The target is a DUF6036 domain-containing protein from Bacteroidota.

Target sequence: MDILDEGILNLWKNLHDYNVKYIMVGGFATNLHGFSRTTDDCDIWIEDTPANRNNLRTALEKNEGLDFSAVERMEFVPGWSSIQLQSGLSLDIMTYLKGFPQEAFENCYNQASEALLYDLTIRFLQLNHLIEAKKQTGRPKDLIDVIELEKIQKGNV

Starting minibinder sequence: SEEARARARLEEVIARIRDDFFADARAQYGDNPEIYAELRGSLQRKFDVFREDPVKNLPVLLRMKFKPDLQ

Here is the predicted structure of the unmutated complex.
Amino acid sequence: MDILDEGILNLWKNLHDYNVKYIMVGGFATNLHGFSRTTDDCDIWIEDTPANRNNLRTALEKNEGLDFSAVERMEFVPGWSSIQLQSGLSLDIMTYLKGFPQEAFENCYNQASEALLYDLTIRFLQLNHLIEAKKQTGRPKDLIDVIELEKIQKGNV
Amino acid sequence: SEEARARARLEEVIARIRDDFFADARAQYGDNPEIYAELRGSLQRKFDVFREDPVKNLPVLLRMKFKPDLQ
Repeated sequence: MDILDEGILNLWKNLHDYNVKYIMVGGFATNLHGFSRTTDDCDIWIEDTPANRNNLRTALEKNEGLDFSAVERMEFVPGWSSIQLQSGLSLDIMTYLKGFPQEAFENCYNQASEALLYDLTIRFLQLNHLIEAKKQTGRPKDLIDVIELEKIQKGNV
Repeated sequence: SEEARARARLEEVIARIRDDFFADARAQYGDNPEIYAELRGSLQRKFDVFREDPVKNLPVLLRMKFKPDLQ
């Protein structure tokens, strides 16, 4: 699925319009560093404050037309909190990454890389932070991603 | 009451979905009892929030799936 797909663009627009503080992470962030726009899923790391959870609820309700009040209080379990959106995109929401507790969020947010998709700015995890997060997670597919990301980091791509 | 019976049925549906998540967690981490117990506890707390208002929360819950490769 192309990140410029109209249904996916609507998600980014609603997250932006309702002031959701988030950082794109996971495989989609890897693809953005490699200039790929293709994804079937999206992983976001959010600031875990009551205000931001309310903003996220509002954005999701606008996007999906369902009551998302549960996101204000639910525990987001990374890899186990994936929501199938109407667009066909799978959205996973988390409040921490392996090696990156919530206390690290503001620093990572301020240093995040940015992609311009039409007139929308998308924040995604900075290359060095993404490499570290994938090393800490340590799954075979994450370590394969680290190989490609480290090539980009060294300028070999 | 009719409302109490309807709520009980919805809670049963939520519990079946929760148990599917538990089964997937056990299939993946059942050989490590400490990791499985921690994950199961986290999943239980998540589903307890959905149980607070089953009528309101069930449509969103039906959109949720296990995704072991999403980290």

All structures and effects described here are computed, with none measured by experiment.

## Binder positions 67 and 69

What's the binding verdict on K67->Y/D69->N? Indifferent: no real change is predicted from the parent sequence, meaning the best design so far. Binder K67, on the strand, pairs its backbone with target G79 and touches S82, whereas the tyrosine lies against target W80. In the following loop, N69 trades target R139 and K141 for hydrogen bonds to D43 and D92. Gains and losses appear to cancel, and neither edit is kept.

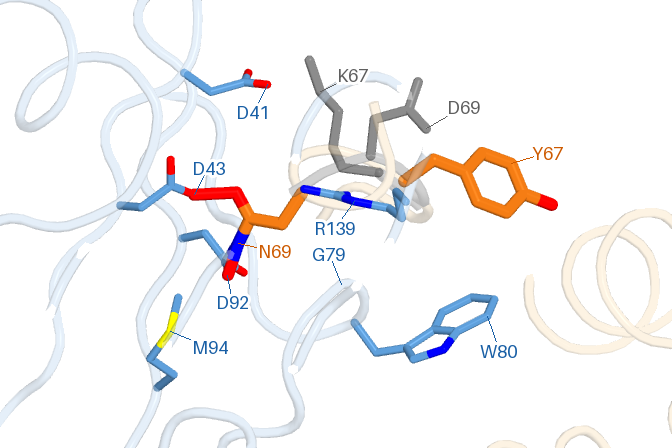
K67->Y/D69->N near target W80, D43 and D92, with old side chains gray, new ones orange and target residues blue. Here and below, any dashes link polar atoms that lie close in one sampled model; the text counts only contacts that most of the models share.

## Binder positions 63 and 71

Does binding get worse or better with R63->K/Q71->K? Most likely neither, by the prediction. On helix 3, lysine preserves arginine's salt bridge with target E64, its packing on L66 and its hydrogen bonds to the Q84 backbone, so either positive side chain seems to serve. Binder residue 71 only grazes the target before and after. The parent sequence stands.

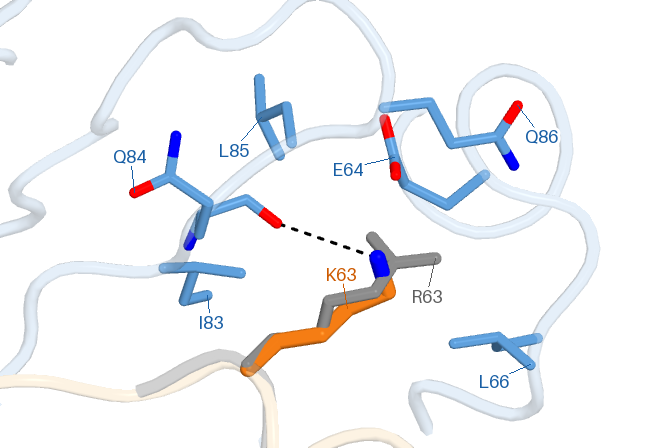
R63->K beside target E64, L66 and Q84.

## Binder positions 39 and 60

Does L39->F/V60->K improve binding? No, predicted binding is far worse, with no reliable bound arrangement. In the parent sequence, L39 on helix 2 rests on target W80, and V60 on helix 3 sits against target L66 and F68. A charged lysine plausibly suits that oily patch poorly, though the bulkier phenylalanine could also contribute. Both are discarded.

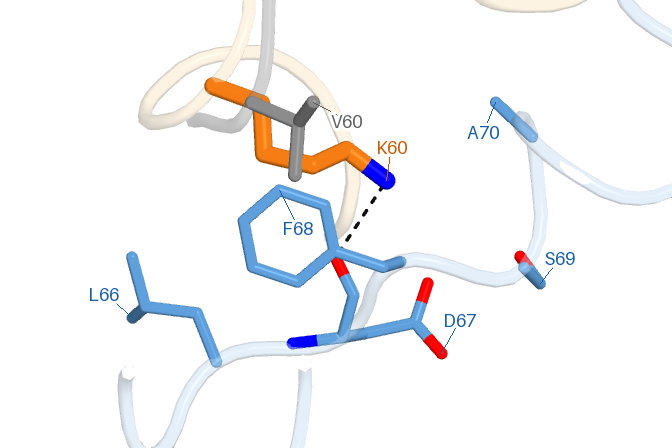
V60->K beside target L66 and F68.

## Binder positions 52, 60 and 64

What's the verdict on E52->D/V60->R/M64->S? Unfavorable: much weaker predicted binding, and the binder cannot be placed with confidence. The shorter aspartate may not reach target R73, the salt-bridge partner of binder E52. Arginine brings charge to the target's L66 and F68, while serine removes most of a side chain that lies against target M74, S81 and I83. Any of these could matter, and none is kept.

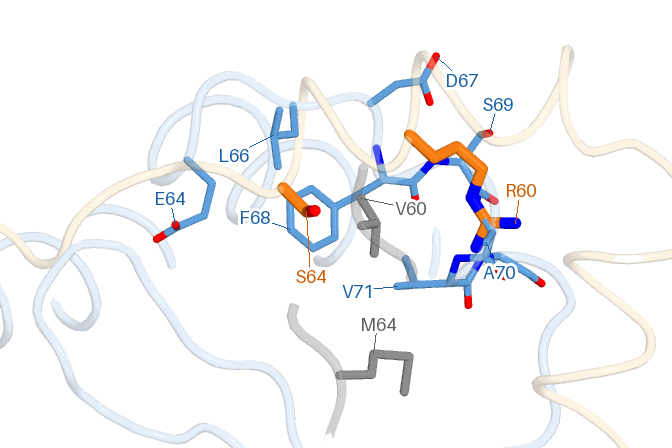
M64->S and V60->R near target L66, F68 and V71, overlaid on the parent's pose.

## Binder positions 39, 50, 63 and 66

Is binding worse or better with L39->R/F50->Y/R63->H/F66->H? Much worse, the model suggests, and it finds no dependable fit. Binder L39 and F66, both against target W80, become polar, and F50, against target A70 and M74, gains a hydroxyl. Histidine at 63 is shorter than arginine and mostly uncharged, a doubtful partner for target E64. The causes cannot be separated, and the variant is dropped.

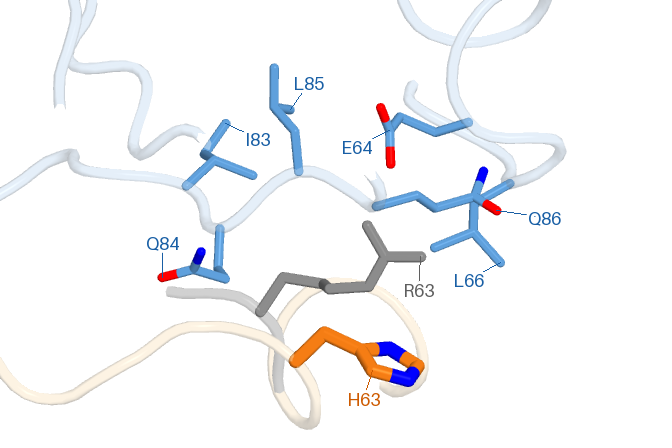
R63->H near target E64, L66 and Q84, overlaid on the parent's pose.

## Binder positions 39 and 69

Does L39->R/D69->E improve binding? Yes, according to the prediction. Binder residue 39 leaves target W80 and only brushes P78, while residue 69 gives up target R139 and K141 for faint contact with G79 and W80. The benefit may lie elsewhere: binder F66 gains target M74 and S81, and binder S42 gains P78, although D24, A25 and L43 come off target W80. Evidently R39 alone does not explain the previous variant's loss. This becomes the parent sequence.

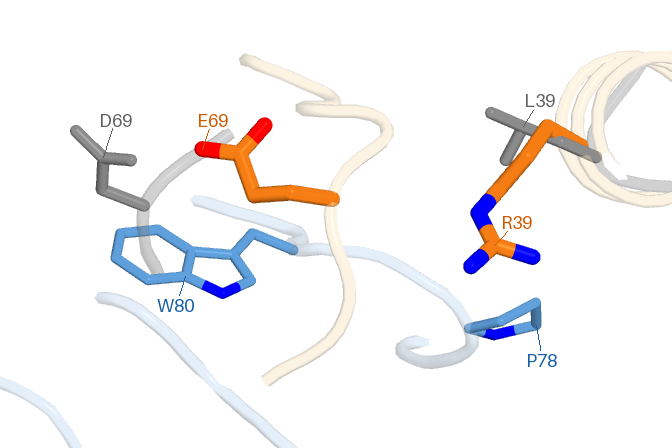
D69->E and L39->R near target P78 and W80, with the earlier binder overlaid on the variant's pose.

## Binder positions 46 and 71

What's the verdict on K46->G/Q71->S? Indifferent: computed binding hardly changes. Glycine loses the hydrogen bond from binder K46, on helix 2, to the target's P78 backbone. Serine at 71 leaves target W80 to touch D41 and hydrogen-bond with D43. The binder shifts, bringing its F21, L43 and F47 onto target W80, which may compensate. The parent sequence is retained.

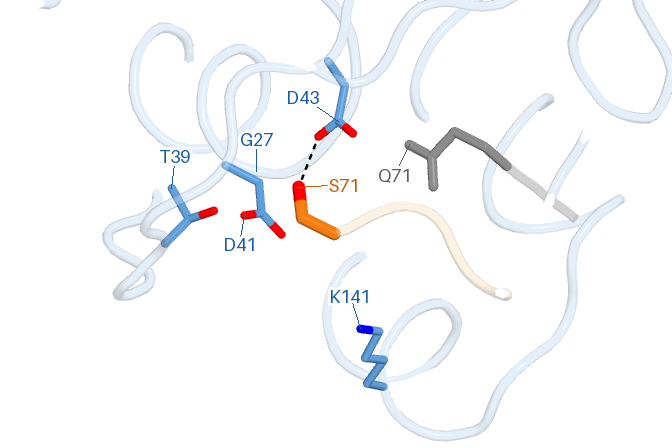
Q71->S near target D41 and D43, with the parent overlaid on the variant's pose.

## Binder positions 52, 60 and 63

Does binding get worse or better with E52->D/V60->A/R63->Y? Far worse in the prediction, which yields no credible complex. Both salt bridges involved, to target R73 and E64, are put at risk, and alanine offers target L66 and F68 less surface than valine. Position 60 may need bulk as well as oiliness, but it has never changed alone. Nothing carries forward.

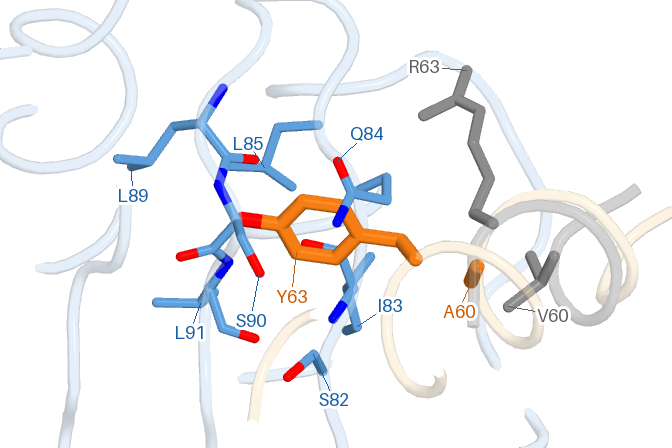
R63->Y and V60->A near target I83, Q84 and L85, overlaid on the parent's pose.

## Binder positions 63 and 65

Does R63->Q/K65->Y improve binding? No, it is predicted to be roughly neutral. Glutamine replaces the salt bridge to target E64 with a hydrogen bond, keeps L66 and Q84, and adds I83. Binder residue 65 loses its backbone pairing with target S82 as the binder shifts. Position 63 therefore seems able to manage without charge if a flexible polar side chain remains. The edits are not adopted.

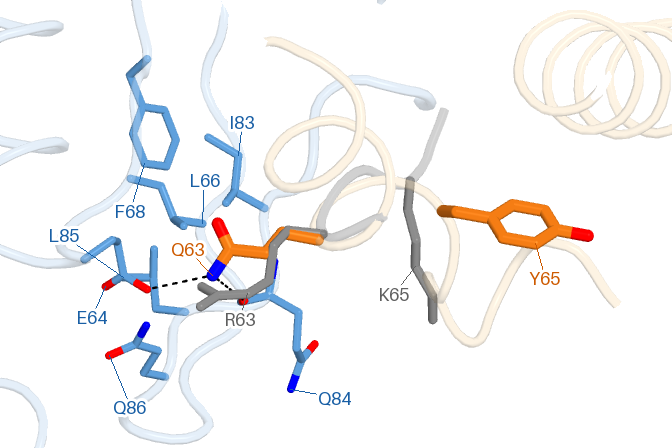
R63->Q/K65->Y near target E64, I83 and Q84.

## Binder positions 38, 46 and 63

What's the verdict on E38->R/K46->R/R63->Q? Unfavorable: much weaker computed binding. Binder Q63 makes the same contacts as in the preceding variant. Residue 38, on helix 2, loses its slight touch on target P78, while R46 trades the P78 backbone for that of W80 and lies against target M74, V77 and W80. These contacts do not account for so large a drop. The parent sequence stays.

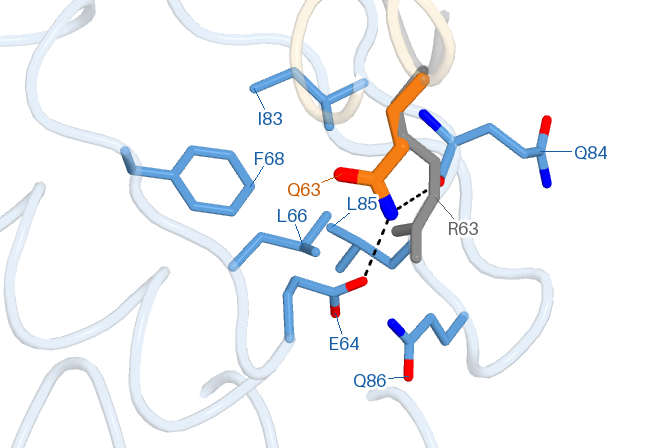
R63->Q beside target E64, L66 and Q84.

## Binder positions 56, 59, 67 and 71

Is binding worse or better with K56->N/P59->Y/K67->M/Q71->D? Far worse, as modelled, with the binder's placement left uncertain. On helix 3, K56 reaches target D67 and S69, and P59 sits against target L66. Asparagine may be too short and tyrosine too large for those roles. Binder K67 and Q71 both touch target W80, so their replacement could matter too. All are set aside.

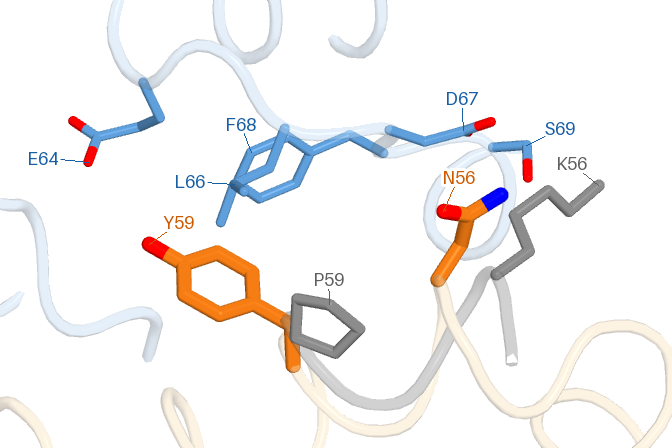
P59->Y and K56->N near target L66, D67 and S69, overlaid on the parent's pose.

## Binder positions 63, 64, 67 and 68

Does R63->H/M64->Q/K67->E/P68->R improve binding? No, predicted binding falls steeply and no trustworthy arrangement emerges. These edits rework the stretch that pairs with the target's strand. Glutamine puts a polar group where binder M64 meets target M74, S82 and I83, and histidine may lose the link to target E64. Residue 67 also reverses charge beside target W80, and 68 loses proline's rigidity. No single cause is established, and the variant is dropped.

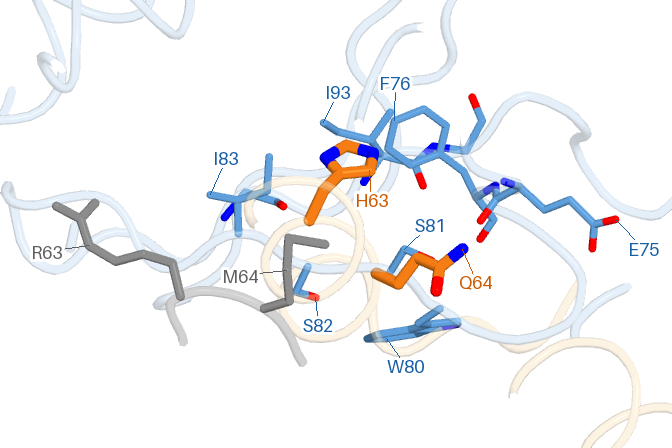
R63->H and M64->Q near target S81, S82 and I83, overlaid on the parent's pose.

## Binder positions 38, 45 and 67

What's the verdict on E38->R/R45->K/K67->Q? Unfavorable: weaker predicted binding. Binder R45, on helix 2, forms a salt bridge with target E75, but lysine hardly reaches it, so charge alone seems insufficient. Residue 67 switches its backbone partner from target W80 to G79 and hydrogen-bonds with D41. Binder R38 again has no lasting contact, though both variants carrying it fare poorly. The parent sequence is unchanged.

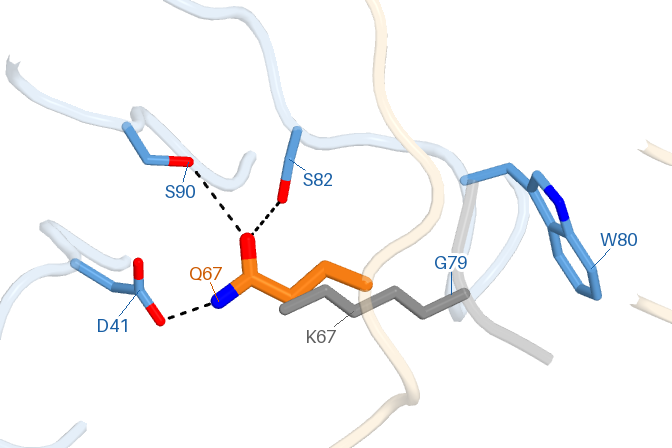
K67->Q near target D41, G79 and W80.

## Binder positions 17, 46 and 67

Does binding get worse or better with I17->L/K46->V/K67->H? Most likely neither, the model indicates. Binder residue 17, on helix 1, stays off the interface, and V46 exchanges the hydrogen bond to target P78 for packing on E75. Binder H67 pairs with target G79 instead of W80 and contacts D41 and S82. Helix 1 gains target W80 while the strand loses I83 and M74, apparently an even trade. The edits are not kept.

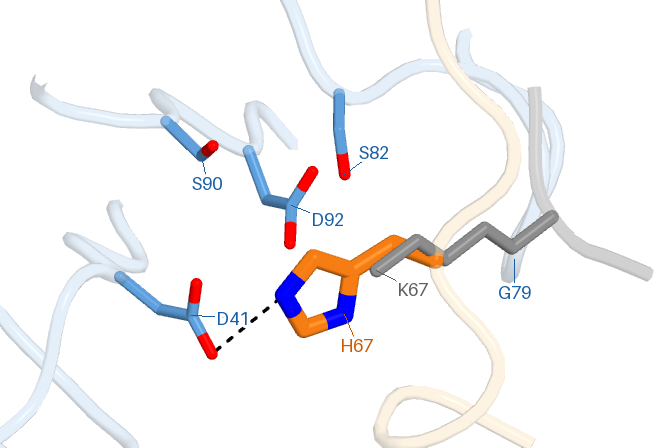
K67->H near target D41, G79 and S82, with the parent overlaid on the variant's pose.

## Binder positions 38 and 49

Does E38->A/V49->A improve binding? No, it is predicted to be far worse, with no convincing bound structure. Binder V49, on helix 2, lies against target A70 and R73, and alanine probably leaves a gap. Binder E38 only skims target P78, yet every variant replacing it loses ground, so it may contribute as well. Both original residues stay.

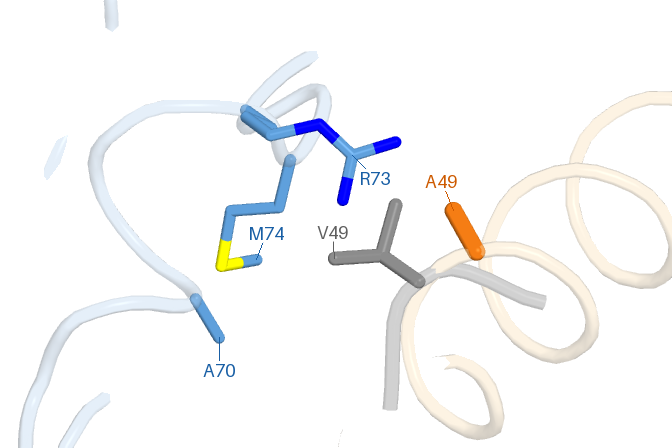
V49->A near target A70, R73 and M74, overlaid on the parent's pose.

## Binder positions 36, 44, 67 and 71

What's the verdict on Y36->I/Q44->E/K67->H/Q71->N? Favorable: much stronger predicted binding. Binder H67 keeps the backbone pairing and packing with target W80, and adds S81 and a hydrogen bond to S82, a plausible use of a ring that is both flat and polar. Binder N71 leaves target W80, and M64 gains target V71. Residues 36 and 44, on helix 2, make no lasting contact but may act indirectly. Since K67->H appeared earlier in a neutral variant, the credit belongs to the combination, which becomes the parent sequence.

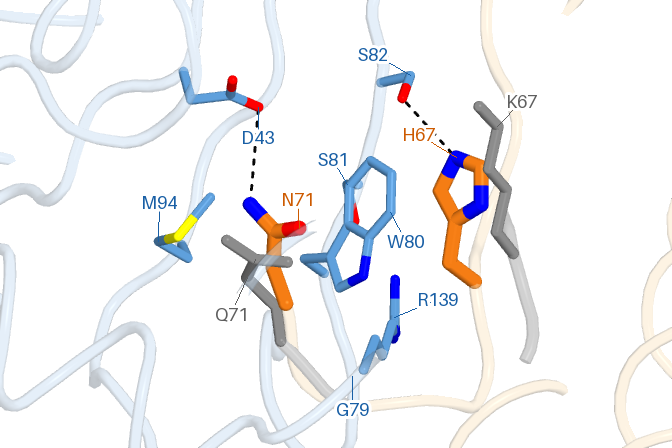
K67->H/Q71->N near target W80, S81 and S82.

## Binder positions 1, 39 and 46

Is binding worse or better with S1->G/R39->L/K46->V? Better, the prediction says. Binder residue 1 is off the interface, and the restored L39 lies against target P78, as arginine does in the parent sequence. Residue 46 moves from target F76 to M74. Binder F21 and F66 gain target V77, and E69 pairs with the P78 backbone. Nonpolar side chains may suit this arrangement, although R39 was part of an earlier gain and V46 of a neutral variant. All three edits are kept.

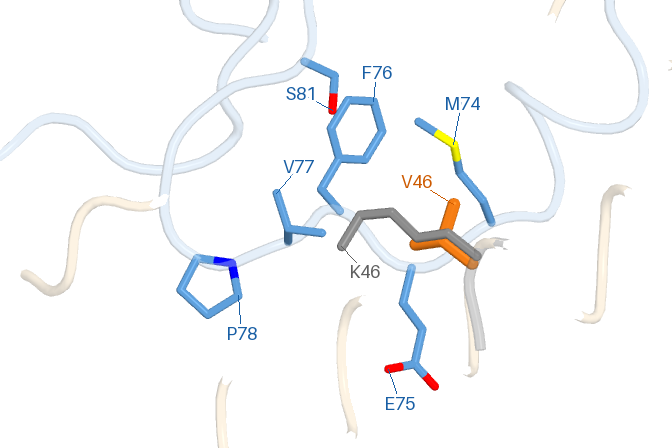
K46->V near target M74, F76 and V77.

## The resulting design

The best design overall is predicted to bind far better than the start, with a confidently modelled interface. Its net edits are S1->G/Y36->I/Q44->E/K46->V/K67->H/D69->E/Q71->N.

Final sequence: GEEARARARLEEVIARIRDDFFADARAQYGDNPEIIAELRGSLERVFDVFREDPVKNLPVLLRMKFHPELN

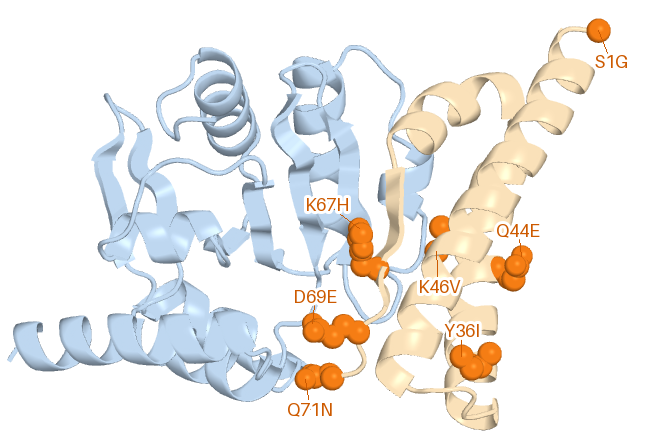
The final complex, with the target pale blue, the binder pale orange and side chains that differ from the start as orange spheres.

## What does this target want from a binder?

The predictions favor nonpolar side chains over the target's oily surface: binder P59 and V60 at target L66 and F68, V49 and F50 around A70, V46 and F66 at M74, and M64 at V71 and I83. They also favor backbone pairing from binder residues 63, 65 and 67 to target Q84, S82 and W80, with histidine at 67 in the best combination.

Around this core, the favored design pairs binder R45 with target E75, E52 with R73, and R63 with E64. Position 63 can accept lysine or glutamine, while 39, 46 and the tail are more adaptable.

The predictions argue against charging or shrinking binder V60, trimming V49, making M64 polar, putting a ring at 63, shortening R45 or E52, and replacing E38. Each of these comes with other edits, so they are cautions drawn from combinations rather than isolated effects.